The target is a helix-turn-helix domain-containing protein from Bifidobacterium.

Target sequence: MAEAQFNEVIHAPMRLRICGMLHSAGEVEFAAIRDMLGASDAVCSKHLKVLADNGYVTLSKRPGQRNGHDVTWAMLTDAGSEAFEAHVASLRAIAGLG

Starting nanobody, numbered sequentially along the chain: QVQLVESGGGSVQAGGSLRLSCAASGSNFRINRMGWYRQAPGKQRELVAAIANLGSTEYADFVKGRFTISRDNAKNTVYLQMNSLKPEDTAVYYCKALVKDLSSSALPPHYWGQGTQVTVSS

In silico complex, binder last:
């Protein structure tokens, strides 16, 4: 179990939700992330970029089912997975859940 | 519980190749990500390569182009093909898996293998 360590980057409401989705599901398509957030493309893309710039997420492009357009997929890096788990441990400690 | 068993380590001369395998066993689980980590004496354990449930990969900068990670979903097994080995690659290589228990909403735990020694002589 990762040692508790609060993470300001991951704690932002939308980024916390992104990390939770990726941790639970593995690799996820941009549109599914955007729809889960209820956000615009721009807002979703901005939060994914922040996570990627911190080394917590990788973004990859794959051919989509529609002609000629690549689709962006996201997954947690090893560092991102560890940081998210450490952050969740800190939230459990704050809430008295051990 | 899930168990991880590594195999394929050993000794090889510089420039040689090895193929590591890591098989996951257990019941009622899905593997969200599996990967290989290594630890040389006196150094911290570091990521080598990882592969996600749909096939996207992550490689450490130092192994890009020499190592290839792959998986066989039917066998819950990942492989690390290690080519052009260097003495600096000498380490214990550990398999790690992020595993979702299909009967639980708990945060998926990590499981570690016991490690397999890779020794590259010059």
């Amino acid at each position: 179990m990762a040692e508790a360590q609060f993470n300001e980057v991951i704690h932002a409401p939308m980024r916390l939700r992104i990390c939770g989705m990726l941790h639970s599901a593995g690799e996820v398509e941009f549109a599914a992330i955007r729809d889960m957030l209820g956000a615009s493309d721009a807002v979703c893309s901005k939060h994914l970029k922040v996570l990627a710039d911190n080394g917590y997420v990788t973004l990859s492009k794959r051919p989509g089912q529609r002609n000629g357009h690549d689709v962006t997929w996201a997954m947690l890096t090893d560092a991102g997975s560890e940081a998210f788990e450490a952050h969740v441990a800190s939230l459990r400690a704050i809430a008295g859940l051990g | 519980q899930v168990q991880l068993v590594e195999s394929g380590g050993g000794s090889v001369q510089a420039g040689g190749s090895l193929r590591l395998s890591c098989a996951a066993s257990g019941s009622n689980f899905r593997i969200n990500r599996m990967g290989w980590y290594r630890q040389a004496p006196g150094k911290q354990r570091e990521l080598v390569a990882a592969i996600a449930n749909l096939g996207s990969t992550e490689y450490a900068d130092f192994v890009k182009g020499r190592f290839t990670i792959s998986r066989d979903n039917a066998k819950n097994t990942v492989y690390l093909q290690m080519n052009s080995l260097k003495p600096e690659d000498t380490a214990v290589y550990y398999c790690k898996a992020l595993v979702k228990d299909l009967s639980s909403s708990a945060l998926p735990p990590h499981y570690w293998g016991q490690g397999t020694q890779v020794t590259v002589s010059s």

Every structure and binding outcome here is predicted by computation, and none has been measured.

## Mutant 1

His110Lys, in the nanobody's CDR3, leaves predicted binding essentially unchanged. The swap replaces a mostly neutral ring with a long, positively charged side chain. Neither version settles into a reliable position on the target, so there are no contacts to compare. The starting nanobody remains the current lead.

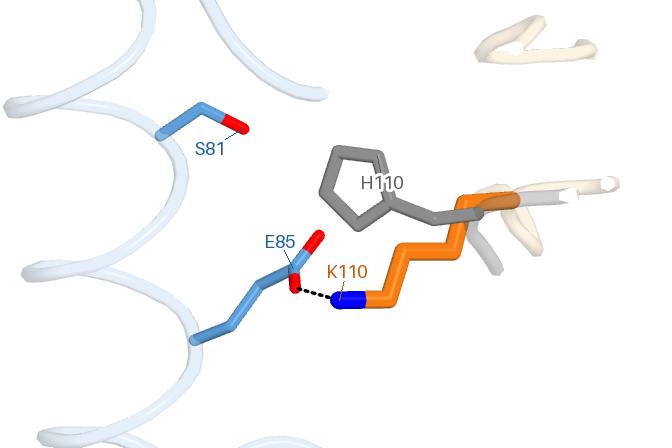
His110Lys near target Ser81 and Glu85, with the old side chain in gray, the new one in orange and target residues in blue. Each close-up shows one of several predicted models, with close polar atoms joined by dashes; some don't hold up in repeat predictions, and the text doesn't count them.

## Mutant 2

Arg33Lys in CDR1, Glu58Asn in CDR2 and Leu107Arg in CDR3 together give a poorer predicted binder. The first swap keeps a positive charge, the second removes a negative one, and the third puts a charge in place of a hydrophobic side chain. The placement is uncertain both before and after, so contacts cannot explain the decline. All three swaps are dropped.

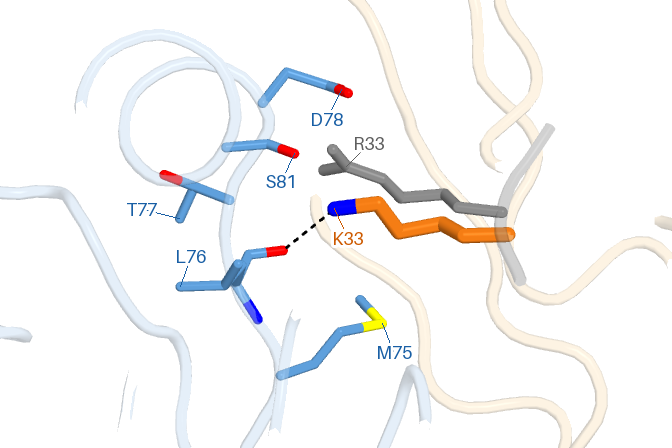
Arg33Lys with target Met75, Leu76, Thr77, Asp78 and Ser81.

## Mutant 3

Arg33Lys, Leu54Gly in CDR2 and Lys100Arg in CDR3 are predicted to strengthen binding. Where the starting nanobody had no dependable placement, this one docks in a defined way. Lys33 lies against target Met75 and hydrogen-bonds to the backbone of target Leu76, both in a strand. The backbone of Gly54 hydrogen-bonds to target Glu27 and Arg62, while Arg100 makes no lasting contact.

Removing the leucine side chain may let CDR2 approach closely enough to use its backbone, and lysine offers both a hydrocarbon stem for packing and an amine for bonding. No swap is tested alone, however, and Arg33Lys was also part of mutant 2. All three are carried forward in the current lead.

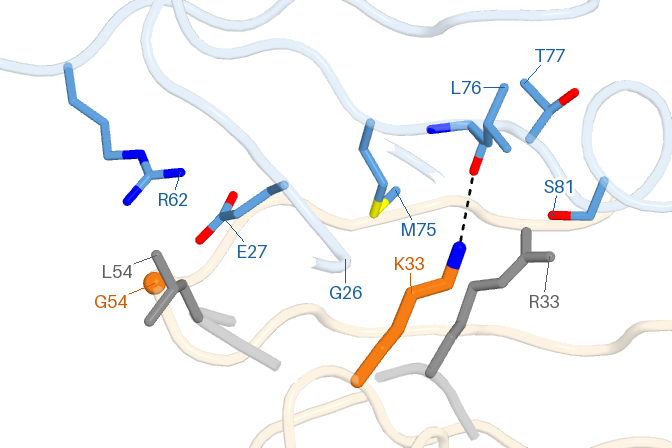
Arg33Lys and Leu54Gly with target Glu27, Arg62, Met75 and Leu76.

## Mutant 4

Combining Asn32Ile in CDR1 with Ala52Tyr and Ser56Asn in CDR2 is predicted to weaken binding sharply. In the current lead, Asn32 hydrogen-bonds to the backbone of target Ser24 and rests on Ala25, and Ala52 sits against target Glu27. Ser56 hydrogen-bonds to target Glu27, Ser60 and Arg62 and packs against Met75.

The mutant has no reliable placement. Isoleucine cannot make the asparagine's side-chain hydrogen bond, and both CDR2 swaps add bulk where small residues fit closely. Any of these could be responsible, and none is kept.

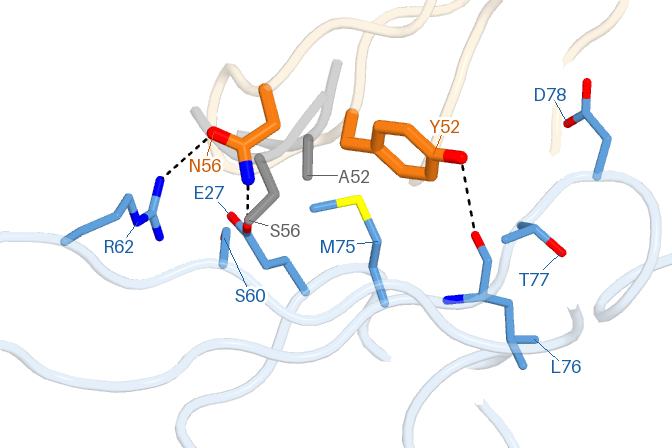
Ser56Asn and Ala52Tyr with target Glu27, Ser60, Arg62 and Met75.

## Mutant 5

With Ser103Gly in CDR3, predicted binding stays about the same. Neither serine nor glycine holds a contact with the target, which fits a position where losing a small polar side chain matters little. The current lead keeps Ser103.

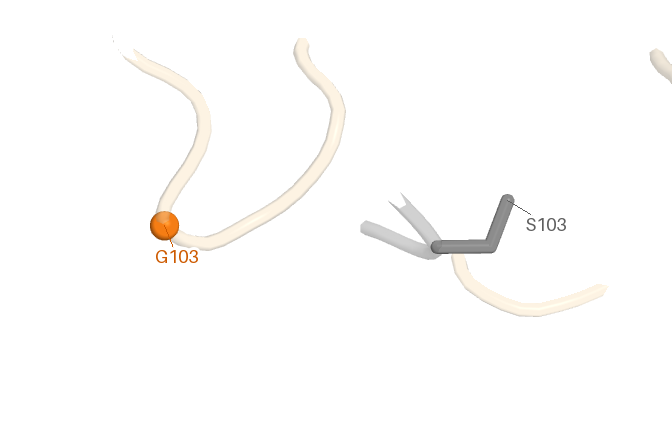
Ser103Gly, with no target residue close enough to be drawn.

## Mutant 6

Gly55Lys and Ser56Glu in CDR2, with His110Ser in CDR3, make a much poorer predicted binder. Before the swaps, the backbone of Gly55 hydrogen-bonds to target Glu27, Ser56 bonds to the same glutamate and to target Ser60 and Arg62, and His110 only grazes target Glu85. Afterward, the nanobody no longer docks dependably.

A glutamate at 56 would bring a negative charge up to target Glu27, and a lysine at 55 may strain the loop. Both are plausible causes, but the mutant does not separate them. The current lead stands.

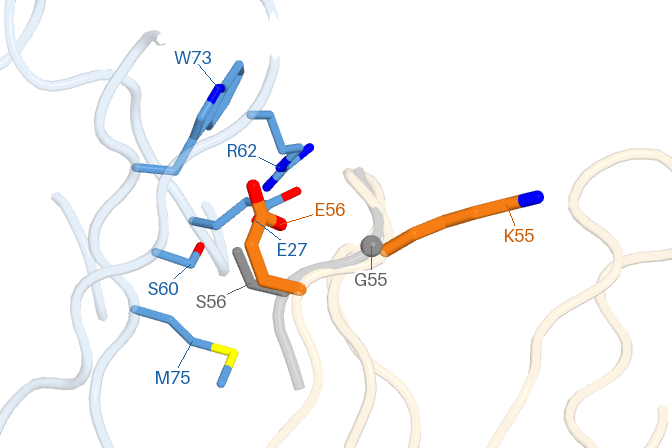
Ser56Glu and Gly55Lys with target Glu27, Ser60, Arg62, Trp73 and Met75.

## Mutant 7

Thr57Met in CDR2, together with Ser103Gly and His110Lys, yields a better predicted binder. Lys110 forms a salt bridge with target Glu85, a helix residue that the histidine only brushed. Met57 touches target Thr58 and Met75 as lightly as the threonine did, and Gly103 still has no stable contact. Nearby, the nanobody's Ser56 gains packing against target Glu27.

The salt bridge is the most natural explanation, since lysine has the reach and charge to pair with a glutamate. His110Lys made no difference in mutant 1, perhaps because that nanobody had no settled position from which to reach Glu85. The credit remains shared, and all three swaps enter the current lead.

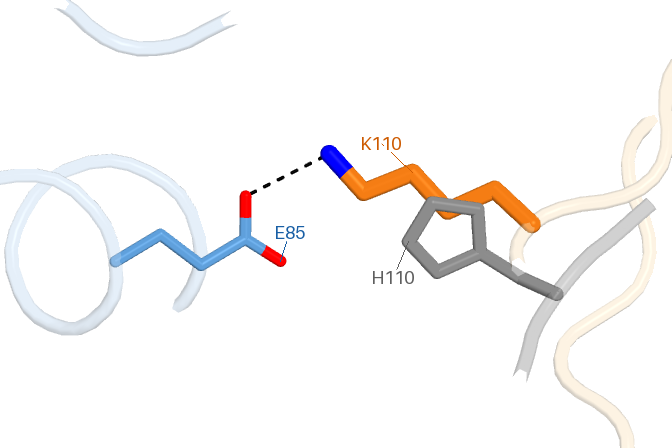
His110Lys with target Glu85.

## Mutant 8

Ser56Tyr alone is predicted to weaken binding greatly. The serine uses both backbone and side chain to bond to target Glu27, also bonds to target Ser60 and Arg62, and packs against Glu27 and Met75. With tyrosine, no reliable complex emerges.

Tyrosine keeps a hydroxyl but carries it at the far end of a large ring. This single swap suggests that the site needs a short side chain as well as a polar one. Ser56 stays.

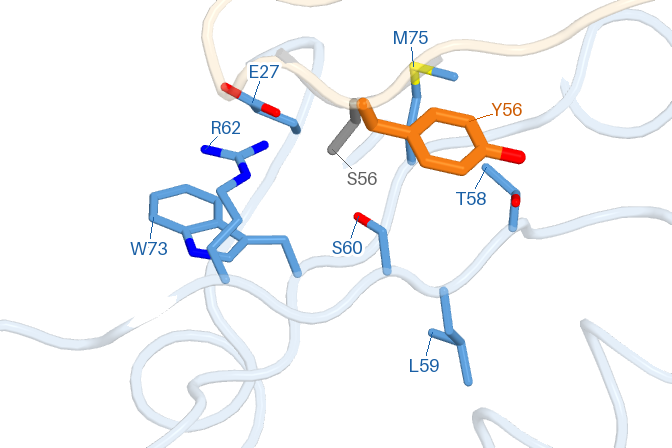
Ser56Tyr with target Glu27, Ser60, Arg62, Trp73 and Met75.

## Mutant 9

Gly55Arg produces a far poorer predicted binder. In the current lead, Gly55 only skims target Glu27 and Arg62, and the arginine does the same, forming no salt bridge. The nanobody's Pro108 even gains packing against target Ser24.

The contacts do not explain the loss. Glycine can adopt backbone angles that other residues resist, so it may shape the turn that presents Gly54 and Ser56 to the target. The swap is discarded.

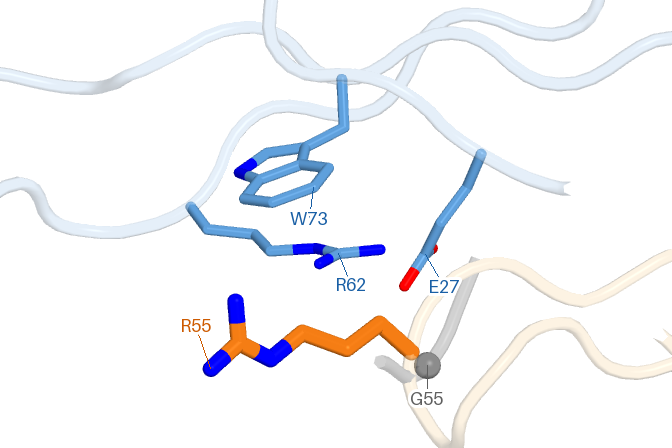
Gly55Arg with target Glu27, Arg62 and Trp73.

## Mutant 10

Three CDR3 swaps, Leu98Asp, Arg100Lys and Lys110Glu, are predicted to weaken binding severely. In the current lead, Leu98 lightly touches target His23 and Gly26, Arg100 brushes target Ser24, and Lys110 pairs with target Glu85. The mutant loses its defined placement.

Reversing the charge at 110 would turn attraction to Glu85 into repulsion, and aspartate at 98 puts a charge where a hydrophobic residue sat. Their shares of the loss are unknown, and none of the three swaps is carried forward.

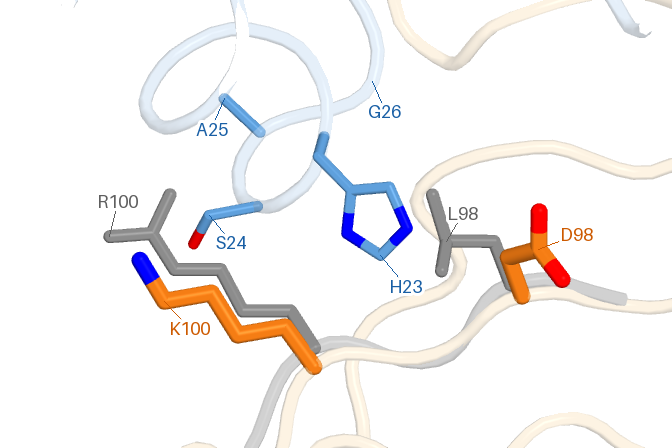
Arg100Lys and Leu98Asp with target His23, Ser24, Ala25 and Gly26.

## Mutant 11

With Gly55Ser, Ser56Gln and Arg100Gln, the nanobody is a much poorer predicted binder. It still docks, and positions 55 and 100 keep their faint contacts. Gln56 hydrogen-bonds to target Glu27 and Thr58 and packs against Thr58, Ser60 and Met75, while the nanobody's Pro108 gains packing on target Ser24.

Gone are the serine's backbone bond to target Glu27 and its bonds to Ser60 and Arg62. The longer glutamine appears to trade a close-fitting network for a less favorable one, though losing Gly55 could matter as much. The current lead is unchanged.

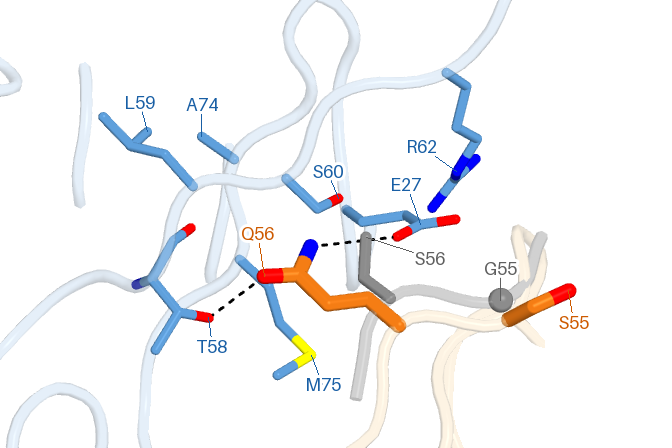
Ser56Gln and Gly55Ser with target Glu27, Thr58, Ser60, Arg62 and Met75.

## Mutant 12

Asn32Met, Ala52Glu and the CDR3 swap Pro108Ala are together predicted to weaken binding heavily. Beforehand, Asn32 hydrogen-bonds to the backbone of target Ser24 and Ala25, Ala52 rests on target Glu27, and Pro108 lies against target His23. The mutant finds no dependable position.

Methionine lacks the amide that bonds to the target helix, and glutamate at 52 brings both bulk and like charge to Glu27. Losing the proline may also loosen CDR3. The causes cannot be separated, and the swaps are dropped.

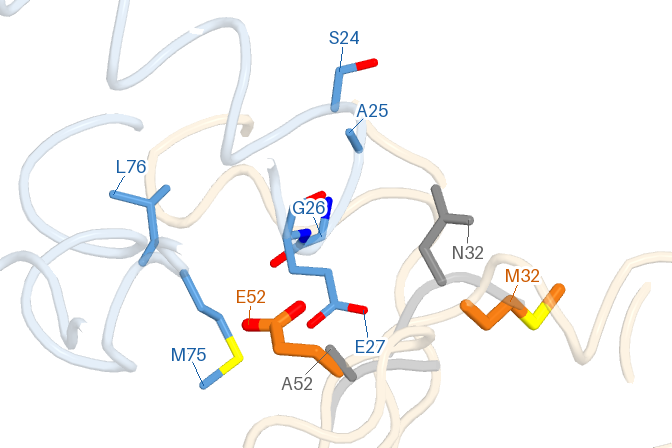
Ala52Glu and Asn32Met with target Ser24, Ala25, Gly26 and Glu27.

## Mutant 13

Asn32Thr, Ser56Tyr and Glu58Tyr add up to a far poorer predicted binder. In the current lead, the nanobody's Glu58 packs against target Thr77 and hydrogen-bonds to the backbone of Asp78, while Asn32 and Ser56 make the bonds already described. No reliable placement survives the swaps.

Ser56Tyr did this by itself in mutant 8, so the result says little about threonine at 32 or tyrosine at 58. None is kept.

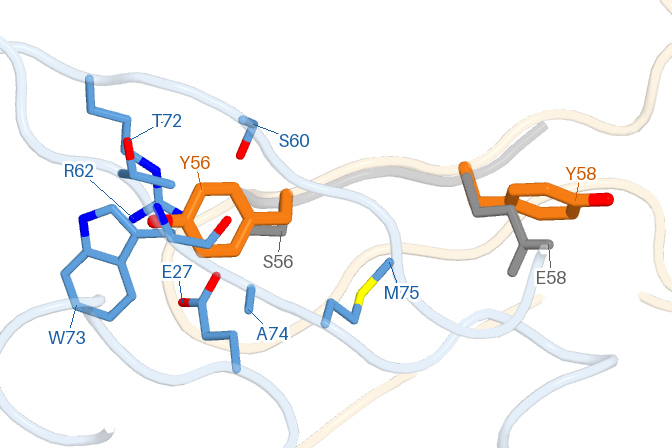
Ser56Tyr and Glu58Tyr with target Glu27, Ser60, Arg62, Trp73 and Met75.

## Mutant 14

Gly54Glu, Gly55Pro and Arg100Thr are predicted to weaken binding by a wide margin. The backbone of Gly54 had bonded to target Glu27 and Arg62, with Gly55 and Arg100 making only glancing contacts. The mutant does not dock convincingly.

Proline restricts the backbone and has no amide hydrogen to donate, while glutamate adds a negative side chain near target Glu27. Replacing both glycines probably disrupts the CDR2 turn, although the swap at 100 may contribute. The current lead stands.

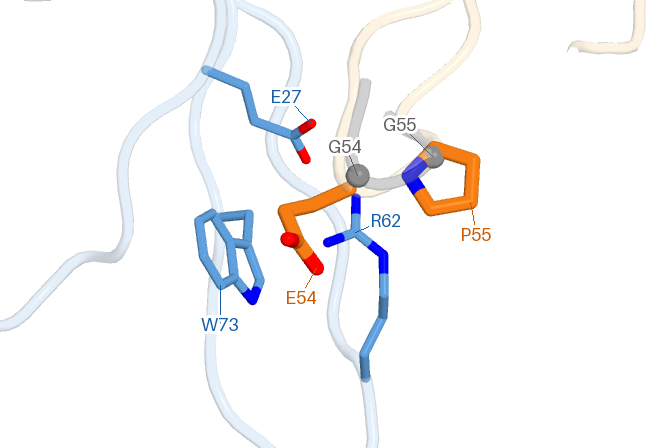
Gly54Glu and Gly55Pro with target Glu27, Arg62 and Trp73.

## Mutant 15

Lys96Ser, at the base of CDR3, gives a much poorer predicted binder. The lysine makes only marginal contact with target Asp78, yet without it the nanobody has no settled placement.

So faint a contact does not account for the size of the loss. The positive charge may complement Asp78 from a distance, or the long side chain may support the nanobody's own loops. Lys96 is retained.

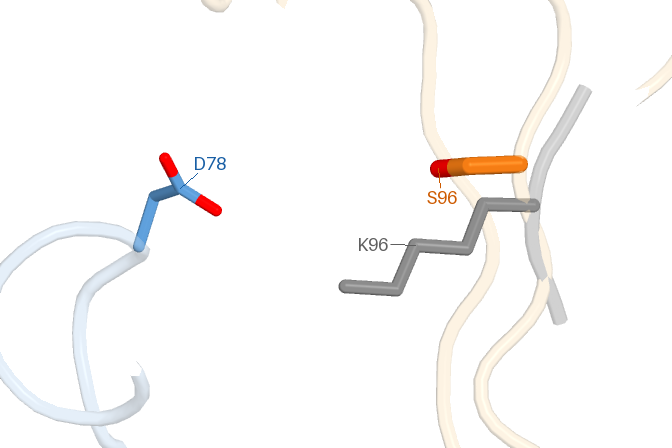
Lys96Ser with target Asp78.

## Mutant 16

Ser104Thr in CDR3 is predicted to strengthen binding. Neither residue keeps a contact with the target, so the interface offers no direct explanation. The branched threonine might restrict the loop's motion, but that is conjecture. The swap is carried forward.

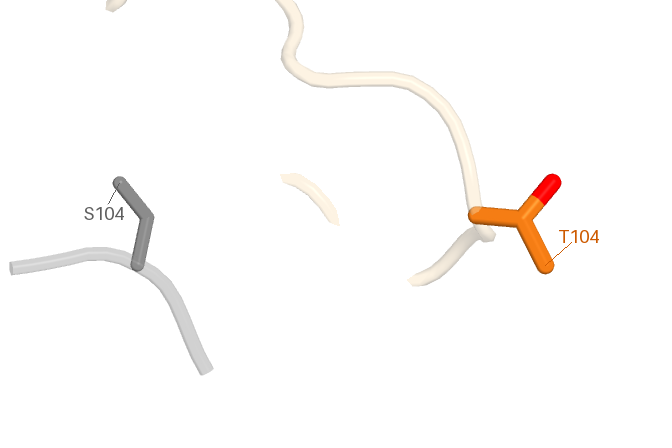
Ser104Thr, with no target residue close enough to be drawn.

## What this target wants

Mutant 16 is the best design overall and a far better predicted binder than the starting nanobody, though confidence in its interface is only moderate. It carries Arg33Lys, Leu54Gly, Thr57Met, Lys100Arg, Ser103Gly, Ser104Thr and His110Lys.

Final sequence: QVQLVESGGGSVQAGGSLRLSCAASGSNFRINKMGWYRQAPGKQRELVAAIANGGSMEYADFVKGRFTISRDNAKNTVYLQMNSLKPEDTAVYYCKALVRDLGTSALPPKYWGQGTQVTVSS

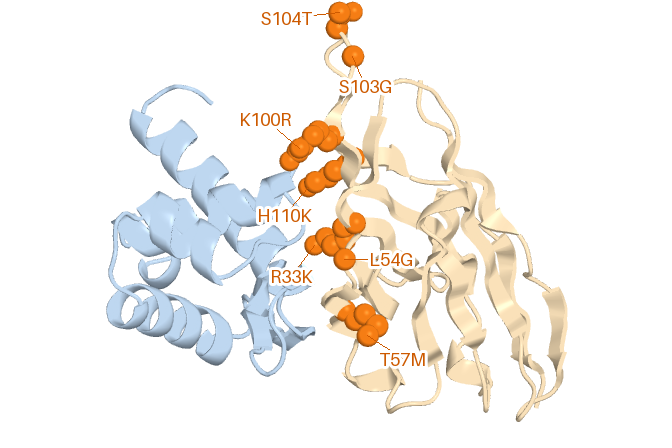
The final complex, with the target in pale blue, the nanobody in pale orange and side chains that differ from the start as orange spheres.

The predictions favor a compact CDR2 fitted around target Glu27 and the neighboring strands. Ala52 packs against Glu27, the Gly54 backbone bonds to Glu27 and Arg62, and Ser56 bonds to Glu27 and Ser60 while resting on Met75. Glycine at 55 and a short polar residue at 56 have the firmest support here, since a single swap at either is very costly.

Around this center, the models favor side chains that bond to the target's backbone: Asn32 to Ser24, Lys33 to Leu76 and Glu58 to Asp78. The nanobody's framework also takes part, with Tyr37 bonding to target Asp78 and both Tyr37 and Leu47 packing against it. Lysines are favored near the target's acidic helix residues, with Lys110 pairing with Glu85 and Lys96 lying near Asp78.

The predictions argue against bulk at nanobody positions 55 and 56 and against shortening Lys96 to serine. On the weaker evidence of combined swaps, they also disfavor enlarging positions 52 and 54, removing the amide at 32, and placing negative charge opposite target Glu27 or Glu85.